The target is a KTSC domain-containing protein from Flavobacteriaceae.

Target sequence: MEKYSNKRGNSPITYFQIENNRIIVQFKEGKSYTYSHLKAGRHHVEQMKTLARTGSGLCAYITQNVRFKYD

Starting antibody Fv, numbered sequentially along each chain: VH: QVQLVQSGAEVKKPGSSVKVSCKVSGGIFNLYIINWVRQAPGQGLEWMGRIILFDGNTNYAQKFQGRVTITADESTSTAYMELSSLRSEDTAVYYCARRGLLRRDSIWGQGTMVTVSS VL: DIQMTQSPSSLSASVGDRVTITCQASQDIDNYLNWYQHKPGKAPNLLISDATTLRTGVPSRFSGSGSGTHFTFTISSLQPEDIATYYCQHIEQLGSWTFGQGTKLEIK

Backbone model:
């Protein structure tokens, strides 16, 4: 997994892993959530990859768009 | 072990405000959302609003918009709900409930009785 | 906004009876529905999450079923301690909560 830069300093996200059709996101308590093209939709997953690499806005994006749409 | 402990019962006059506290013990405070729910006598459960703790984002039920303010203080692990311009209809038990950012299951506080009477 | 309609609003049954409560959502909510038990003087108690998942420590006589817009909550054999008001509840994507109006359950 890659370390999330957390540029804003307030995100509870610690690590992420990008794969072709999904992204895995790990939070401070150690739990990971998988967002697949199938469950969360391709558009959202690709935007999440961009935000994960940027290191800002990923948690807010998840809670606004895909909160319960993990595998 | 996670616990939510609310402030004690209050008696208030119409037109005043009340601020109920909810101290969260256990867990990492900013991983959670605090919801506020009330129940007036003889009525059902009524959602008032919530705060997302990591960014302070709030969302209020339209019925309470303009009268309710939900805040949090990370340094004391405490969330607050303030309801202003109180009326007799605001007499209720007020609950805080904690859930994870991505979860639908919740842990509830013990409730705070607020009585509004002249 | 999504509305949740419970049926019946109240119900009286005998110990040992099978009790069924229904909840109907105004639009498709997949399986994103919880069932709560609320006893006087106590905090609401989550019994079932995600329409069918029984929470740890909840007796097996409680069950839930359904998806989409129609959901059912069942007590297979009513016990005296099951006197309560029962609520269905949905959490929307942006985090707002919607409760059904509740079903008051009494023992004959």
């Amino acid at each position: 997994m890659e370390k999330y830069s957390n540029k804003r300093g307030n995100s509870p996200i610690t690590y992420f892993q990008i794969e072709n059709n999904r992204i895995i996101v790990q939070f401070k308590e150690g739990k990971s959530y998988t967002y697949s093209h199938l469950k969360a939709g391709r558009h959202h997953v690709e935007q999440m990859k961009t935000l994960a690499r940027t290191g800002s806005g990923l948690c807010a994006y998840i809670t606004q768009n895909v909160r319960f749409k993990y595998d | 072990q996670v616990q939510l402990v609310q402030s004690g019962a209050e008696v208030k006059k119409p037109g005043s405000s009340v601020k109920v506290s909810c101290k969260v013990s256990g867990g990492i405070f900013n991983l959670y959302i605090i919801n506020w729910v009330r129940q007036a006598p003889g009525q059902g459960l009524e959602w008032m609003g919530r705060i997302i703790l990591f960014d302070g984002n709030t969302n209020y039920a339209q019925k309470f918009q303009g009268r309710v303010t939900i805040t949090a203080d990370e340094s004391t692990s405490t969330a607050y709900m303030e309801l202003s311009s109180l009326r007799s209809e605001d007499t209720a038990v007020y609950y805080c409930a904690r859930r994870g950012l991505l979860r639908r299951d919740s842990i509830w506080g013990q409730g705070t009785m607020v009585t509004v009477s002249s | 906004d999504i509305q949740m309609t419970q049926s019946p609003s109240s119900l009286s049954a005998s110990v040992g009876d099978r009790v069924t409560i229904t909840c109907q959502a105004s639009q498709d909510i997949d399986n994103y529905l919880n069932w709560y038990q609320h006893k006087p003087g106590k905090a609401p108690n989550l019994l079932i999450s995600d329409a069918t998942t029984l929470r740890t420590g909840v007796p097996s006589r409680f069950s839930g079923s359904g998806s989409g817009t129609h959901f059912t909550f069942t007590i297979s054999s009513l016990q005296p301690e099951d006197i309560a008001t029962y609520y269905c509840q949905h959490i929307e994507q942006l985090g707002s909560w919607t409760f059904g109006q509740g079903t008051k359950l009494e023992i004959k």

Nothing here is measured in a lab: every structure and outcome is a computed prediction.

## Step 1: Light-chain 91 and 95

How do methionine in place of light-chain Ile91 and arginine in place of Gly95, both in CDR-L3, rate: affinity-enhancing, reducing or neutral?

Result: Predicted to be affinity-enhancing. This becomes the parent, the design that following steps build on.

Ile91 packs against target Phe68, whereas Met91 only grazes target Arg67, and Arg95 finds no lasting partner. Elsewhere, heavy-chain Gly100 gains a backbone hydrogen bond to Arg67, and heavy-chain Arg50 no longer crowds that like charge. These shifts may help, but neither substitution can be credited alone.

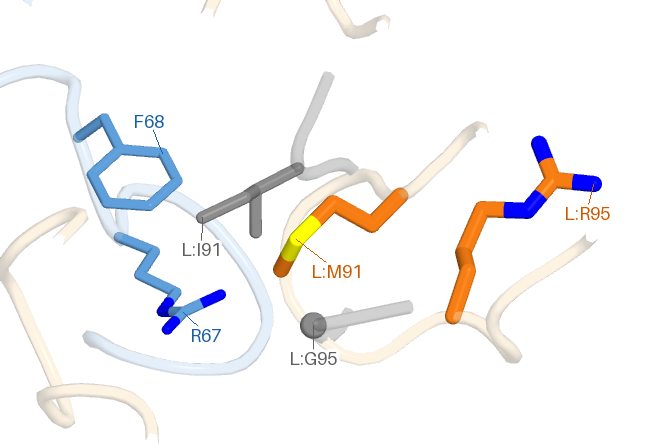
Light-chain Met91 and Arg95 with target Arg67 and Phe68, showing old side chains in gray, new in orange and the target in blue. These views use one predicted model apiece and draw its polar contacts as dashes; a bond that most other predictions lack is treated as absent in the text.

## Step 2: Heavy-chain 55 and 101

Will leucine in place of heavy-chain Asp55 and tryptophan in place of Leu101 let the binder engage more strongly?

Result: No, far less strongly, the model predicts.

In the parent, Asp55 in CDR-H2 brushes target Asn10, while Leu101 in CDR-H3 rests on target Thr63 and bonds to Arg67 through its backbone. The variant cannot be placed reliably. Tryptophan may be too bulky, though either change could be responsible.

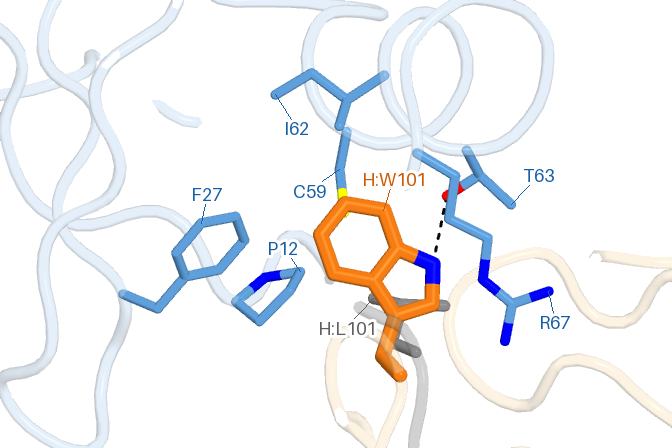
Tryptophan at heavy-chain 101, with target residues including Thr63 and Arg67.

## Step 3: Heavy-chain 30 and 54

Do aspartate in place of heavy-chain Asn30 and tyrosine in place of Phe54 weaken or strengthen binding?

Result: They strengthen predicted binding, and both carry forward.

Asn30 in CDR-H1 hardly reaches the target, but Asp30 forms a salt bridge with target Lys28. Tyr54 keeps phenylalanine's packing on target Asn10, Pro12 and Cys59, and its hydroxyl bonds to the Ala60 backbone. Either new interaction could contribute.

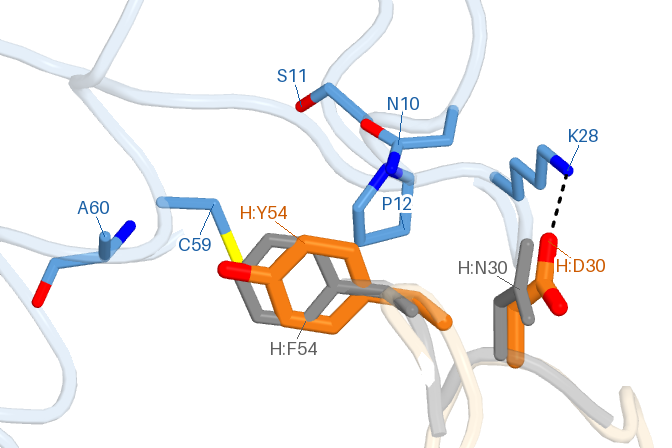
Heavy-chain Asp30 and Tyr54, with target Asn10, Pro12, Lys28, Cys59 and Ala60.

## Step 4: Heavy-chain 100

Does glutamine in place of heavy-chain Gly100 outperform the parent?

Result: No, it is predicted to underperform.

This CDR-H3 position keeps its backbone bond to target Arg67, but light-chain Gln93 loses its own. The added side chain gains nothing and may disturb the neighbouring loops.

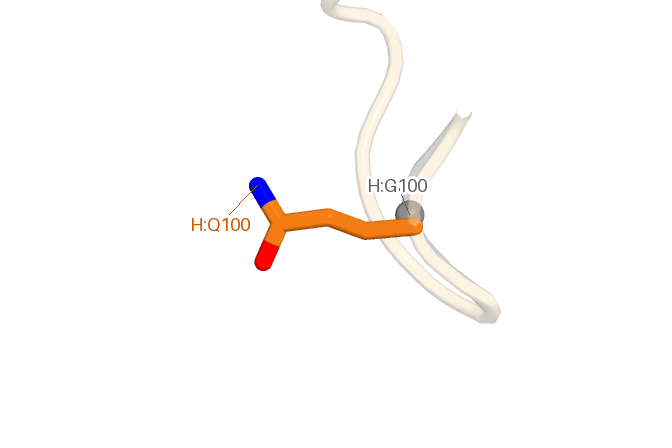
Glutamine at heavy-chain 100, with no target residue near enough to draw.

## Step 5: Heavy-chain 104

What's the call on glycine in place of heavy-chain Arg104: keep, cut or indifferent?

Result: Cut; predicted binding worsens sharply.

Arg104 in CDR-H3 lies against target Phe68, an aromatic partner suited to arginine's long chain and flat, charged tip. Glycine leaves nothing to hold that contact.

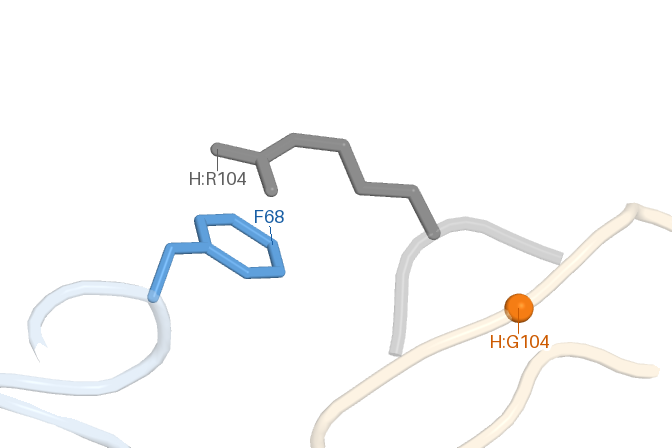
Glycine at heavy-chain 104, with target Phe68.

## Step 6: Heavy-chain 54

Does isoleucine in place of heavy-chain Tyr54 enhance binding?

Result: No, it greatly reduces modelled binding.

Isoleucine still meets target Asn10 and Pro12 but gives up Cys59 and the Ala60 hydrogen bond. A short, branched hydrophobe apparently lacks the reach.

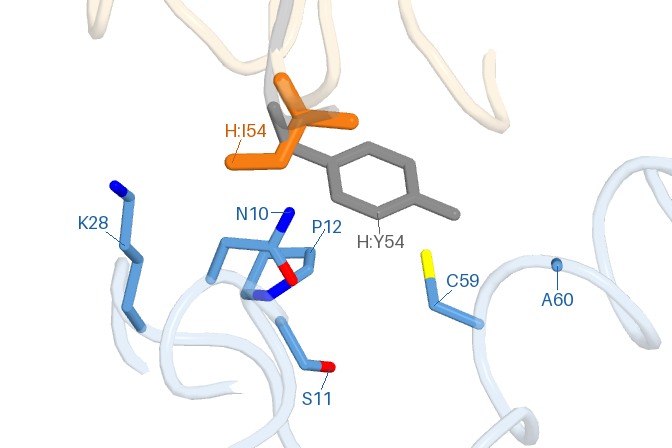
Isoleucine at heavy-chain 54, with target Asn10, Pro12, Cys59 and Ala60.

## Step 7: Heavy-chain 104

Is methionine in place of heavy-chain Arg104 affinity-enhancing, reducing or neutral?

Result: Affinity-reducing in the prediction, though less so than glycine.

Methionine preserves the packing on target Phe68. The remaining shortfall suggests that arginine's charged tip matters too, perhaps through a cation–π interaction.

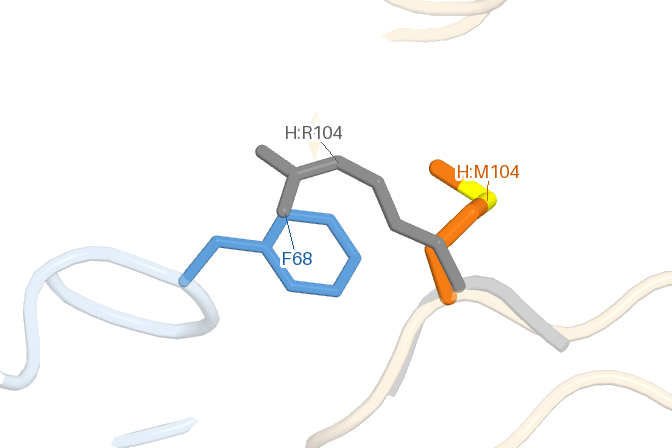
Methionine at heavy-chain 104, with target Phe68.

## Step 8: Heavy-chain 54 and 103

Will leucine in place of heavy-chain Tyr54 and tyrosine in place of Arg103 tighten the hold on the target?

Result: No, the predicted hold is much weaker.

Arg103 in CDR-H3 sits near a like charge, target Lys31, but also packs against it and hydrogen-bonds to target Tyr33. Replacing it along with Tyr54's ring and hydroxyl leaves no dependable pose, so the effects cannot be separated.

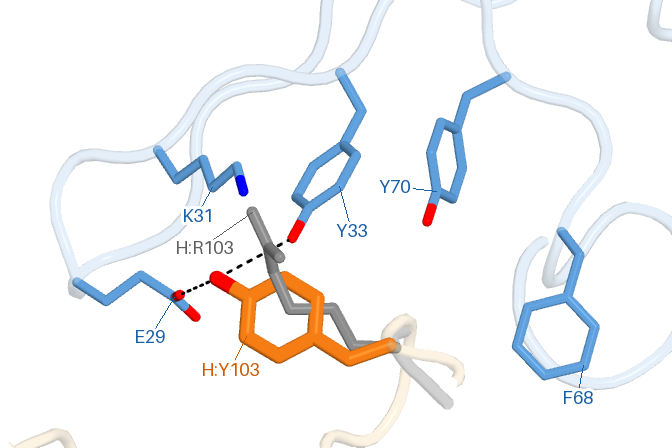
Tyrosine at heavy-chain 103, with target residues including Lys31 and Tyr33.

## Step 9: Heavy-chain 54

Does glycine in place of heavy-chain Tyr54 weaken or strengthen binding?

Result: It weakens computed binding severely.

Tyrosine's contacts shrink to a faint touch on target Asn10. Heavy-chain Ile28 also leaves target Lys28, hinting that the ring steadies more than its own patch.

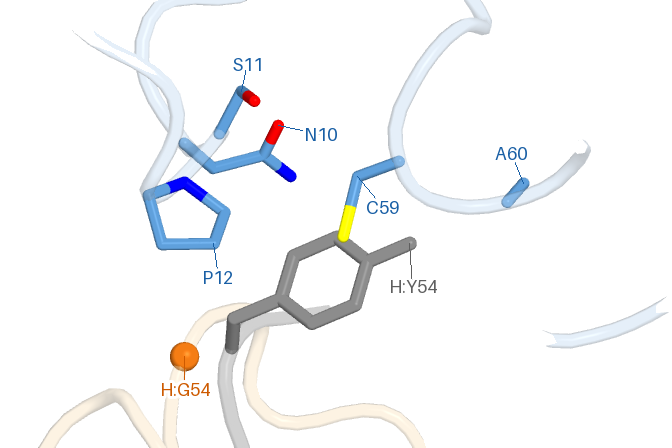
Glycine at heavy-chain 54, with target Asn10, Pro12, Cys59 and Ala60.

## Step 10: Heavy-chain 102

Does glycine in place of heavy-chain Leu102 bind better than the parent?

Result: No, it is predicted to fall far behind.

Leu102 in CDR-H3 nestles against target Phe27, Tyr33 and Arg67, with its backbone bonded to Tyr70. With glycine, the model finds no convincing arrangement, suggesting that leucine is a hydrophobic anchor.

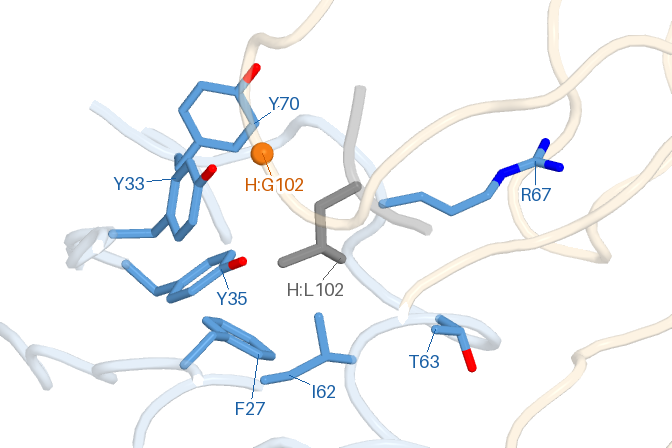
Glycine at heavy-chain 102, with target Phe27, Tyr33, Arg67 and Tyr70.

## Step 11: Heavy-chain 31 and 54

Keep, cut or indifferent: glycine in place of heavy-chain Leu31, with arginine in place of Tyr54?

Result: Cut; expected binding drops steeply.

Leu31 in CDR-H1 covers target Pro12, Phe27 and Glu29, and Tyr54 also leans on Pro12. The variant's placement is uncertain, plausibly because both partners of that proline change at once.

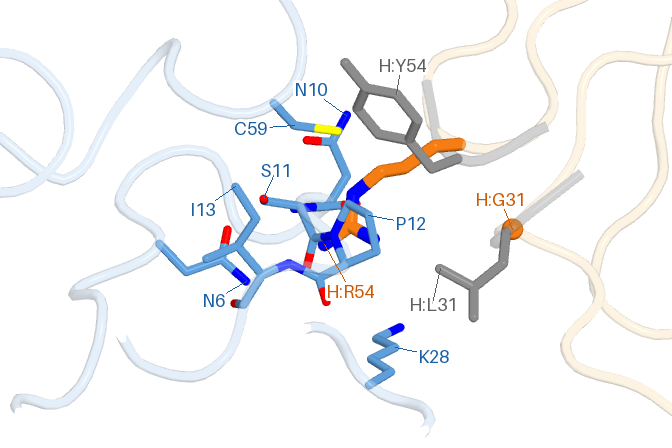
Heavy-chain Gly31 and Arg54 laid onto the parent's pose, with target Asn10, Pro12, Lys28 and Cys59.

## Step 12: Heavy-chain 99

Does glutamate in place of heavy-chain Arg99 enhance binding?

Result: Yes, it enhances predicted binding and gives a new parent.

Arg99 in CDR-H3 only skims target Arg67, another positive charge. Glutamate forms a salt bridge with it, the likely source of the gain. Heavy-chain Tyr54 also picks up target Ser11, and light-chain Gln93 bonds to the backbone of target Asn65.

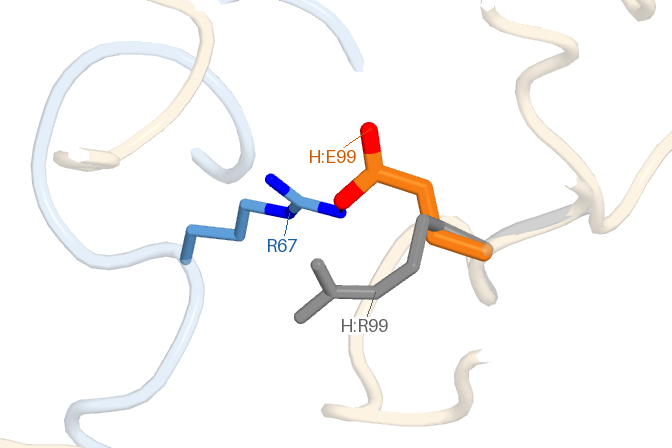
Glutamate at heavy-chain 99, with target Arg67.

## Step 13: Heavy-chain 102

Where does tryptophan in place of heavy-chain Leu102 fall: affinity-enhancing, reducing or neutral?

Result: Strongly affinity-reducing, as modelled.

Tryptophan keeps leucine's contacts, adding target Pro12 and a hydrogen bond to Tyr33. However, heavy-chain Leu31 loses target Phe27, and light-chain Gln93 loses its Asn65 bond. The large ring may fit only by displacing other parts of the interface.

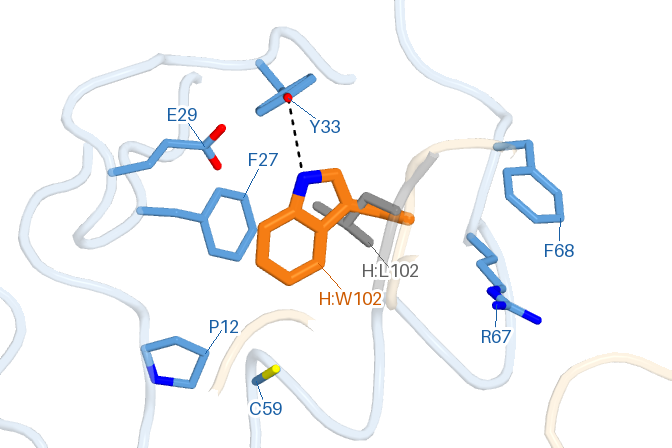
Tryptophan at heavy-chain 102, with target Pro12, Phe27, Tyr33 and Arg67.

## Step 14: Heavy-chain 30

Will tryptophan in place of heavy-chain Asp30 make the binder grip more strongly?

Result: No, less strongly, by prediction.

The salt bridge with target Lys28 gives way to a glancing contact, and heavy-chain Ile28, Leu31 and Tyr54 each lose some packing. Negative charge seems more useful here than bulk.

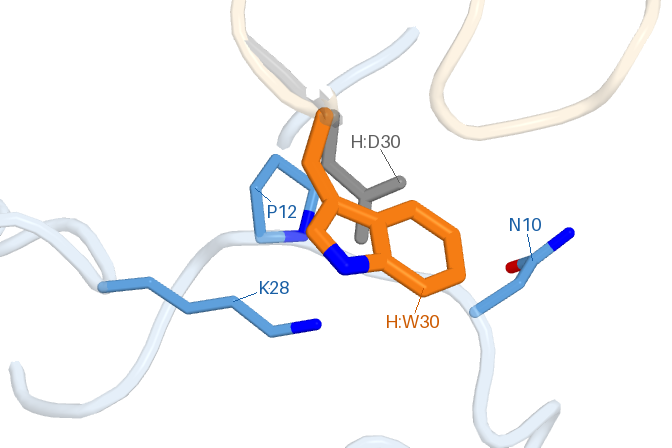
Tryptophan at heavy-chain 30, with target Asn10, Pro12 and Lys28.

## Step 15: Heavy-chain 54

Does serine in place of heavy-chain Tyr54 weaken or strengthen binding?

Result: It weakens predicted binding.

Serine scarcely reaches target Asn10 and Pro12, and its hydroxyl misses Ala60. The contacts don't explain why it costs less than isoleucine or glycine did on the earlier parent.

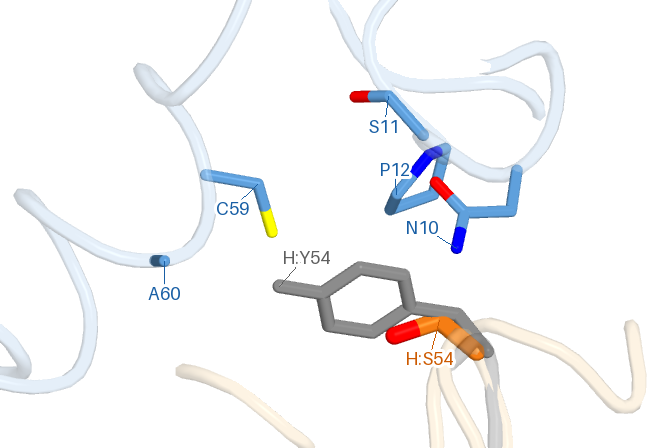
Serine at heavy-chain 54, with target Asn10, Pro12, Cys59 and Ala60.

## Step 16: Heavy-chain 102

Does arginine in place of heavy-chain Leu102 beat the parent?

Result: No, it underperforms in the model.

Arginine retains target Phe27, Tyr33 and Tyr70, and trades Arg67 for Ile62 and a hydrogen bond to Thr63. Heavy-chain Leu101, meanwhile, loses Thr63. A long, charged side chain probably suits this largely hydrophobic site less well than leucine.

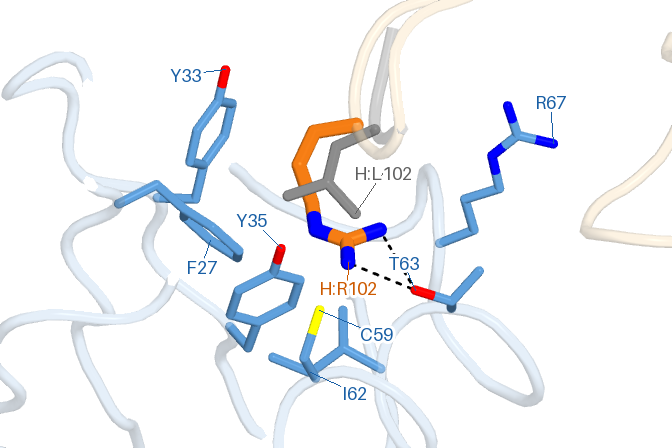
Arginine at heavy-chain 102, with target Phe27, Tyr33, Ile62, Thr63 and Arg67.

## What the target wants

The best design comes from step 12 and is predicted to bind far better than the start, with a confidently modelled interface. It carries light-chain Met91 and Arg95 and heavy-chain Asp30, Tyr54 and Glu99.

Final sequence: VH: QVQLVQSGAEVKKPGSSVKVSCKVSGGIFDLYIINWVRQAPGQGLEWMGRIILYDGNTNYAQKFQGRVTITADESTSTAYMELSSLRSEDTAVYYCAREGLLRRDSIWGQGTMVTVSS VL: DIQMTQSPSSLSASVGDRVTITCQASQDIDNYLNWYQHKPGKAPNLLISDATTLRTGVPSRFSGSGSGTHFTFTISSLQPEDIATYYCQHMEQLRSWTFGQGTKLEIK

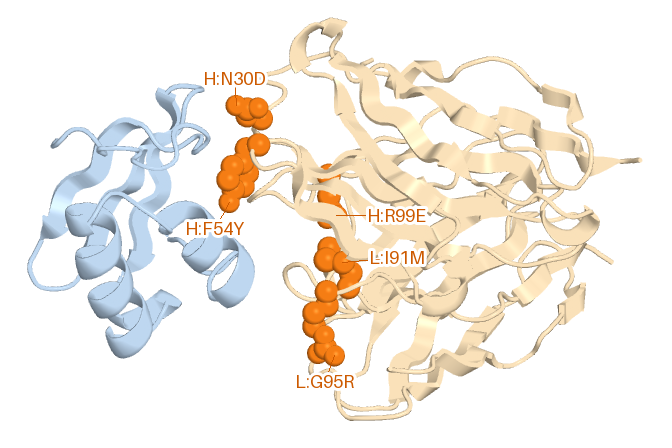
The final complex, with the target pale blue, the binder pale orange and side chains that differ from the start as orange spheres.

The predictions favor acidic residues at heavy-chain 30 and 99, facing target Lys28 and Arg67. They favor tyrosine at heavy-chain 54, spanning target Asn10 to Pro12 and reaching Cys59 and Ala60. In CDR-H3, they prefer glycine at 100, leucine at 102 against target Phe27 and Tyr33, and arginine at 104 against Phe68.

Heavy-chain Leu31 and Leu101 add packing, light-chain Met91 now rests on target Phe68, and light-chain Gln93 bonds to target Asn65 and Arg67, though none is tested alone.

The predictions argue against shortening heavy-chain 54, stripping 104 to glycine, or making 102 tiny, bulky or positively charged. As tryptophan at 102 shows, extra contacts need not mean better predicted binding.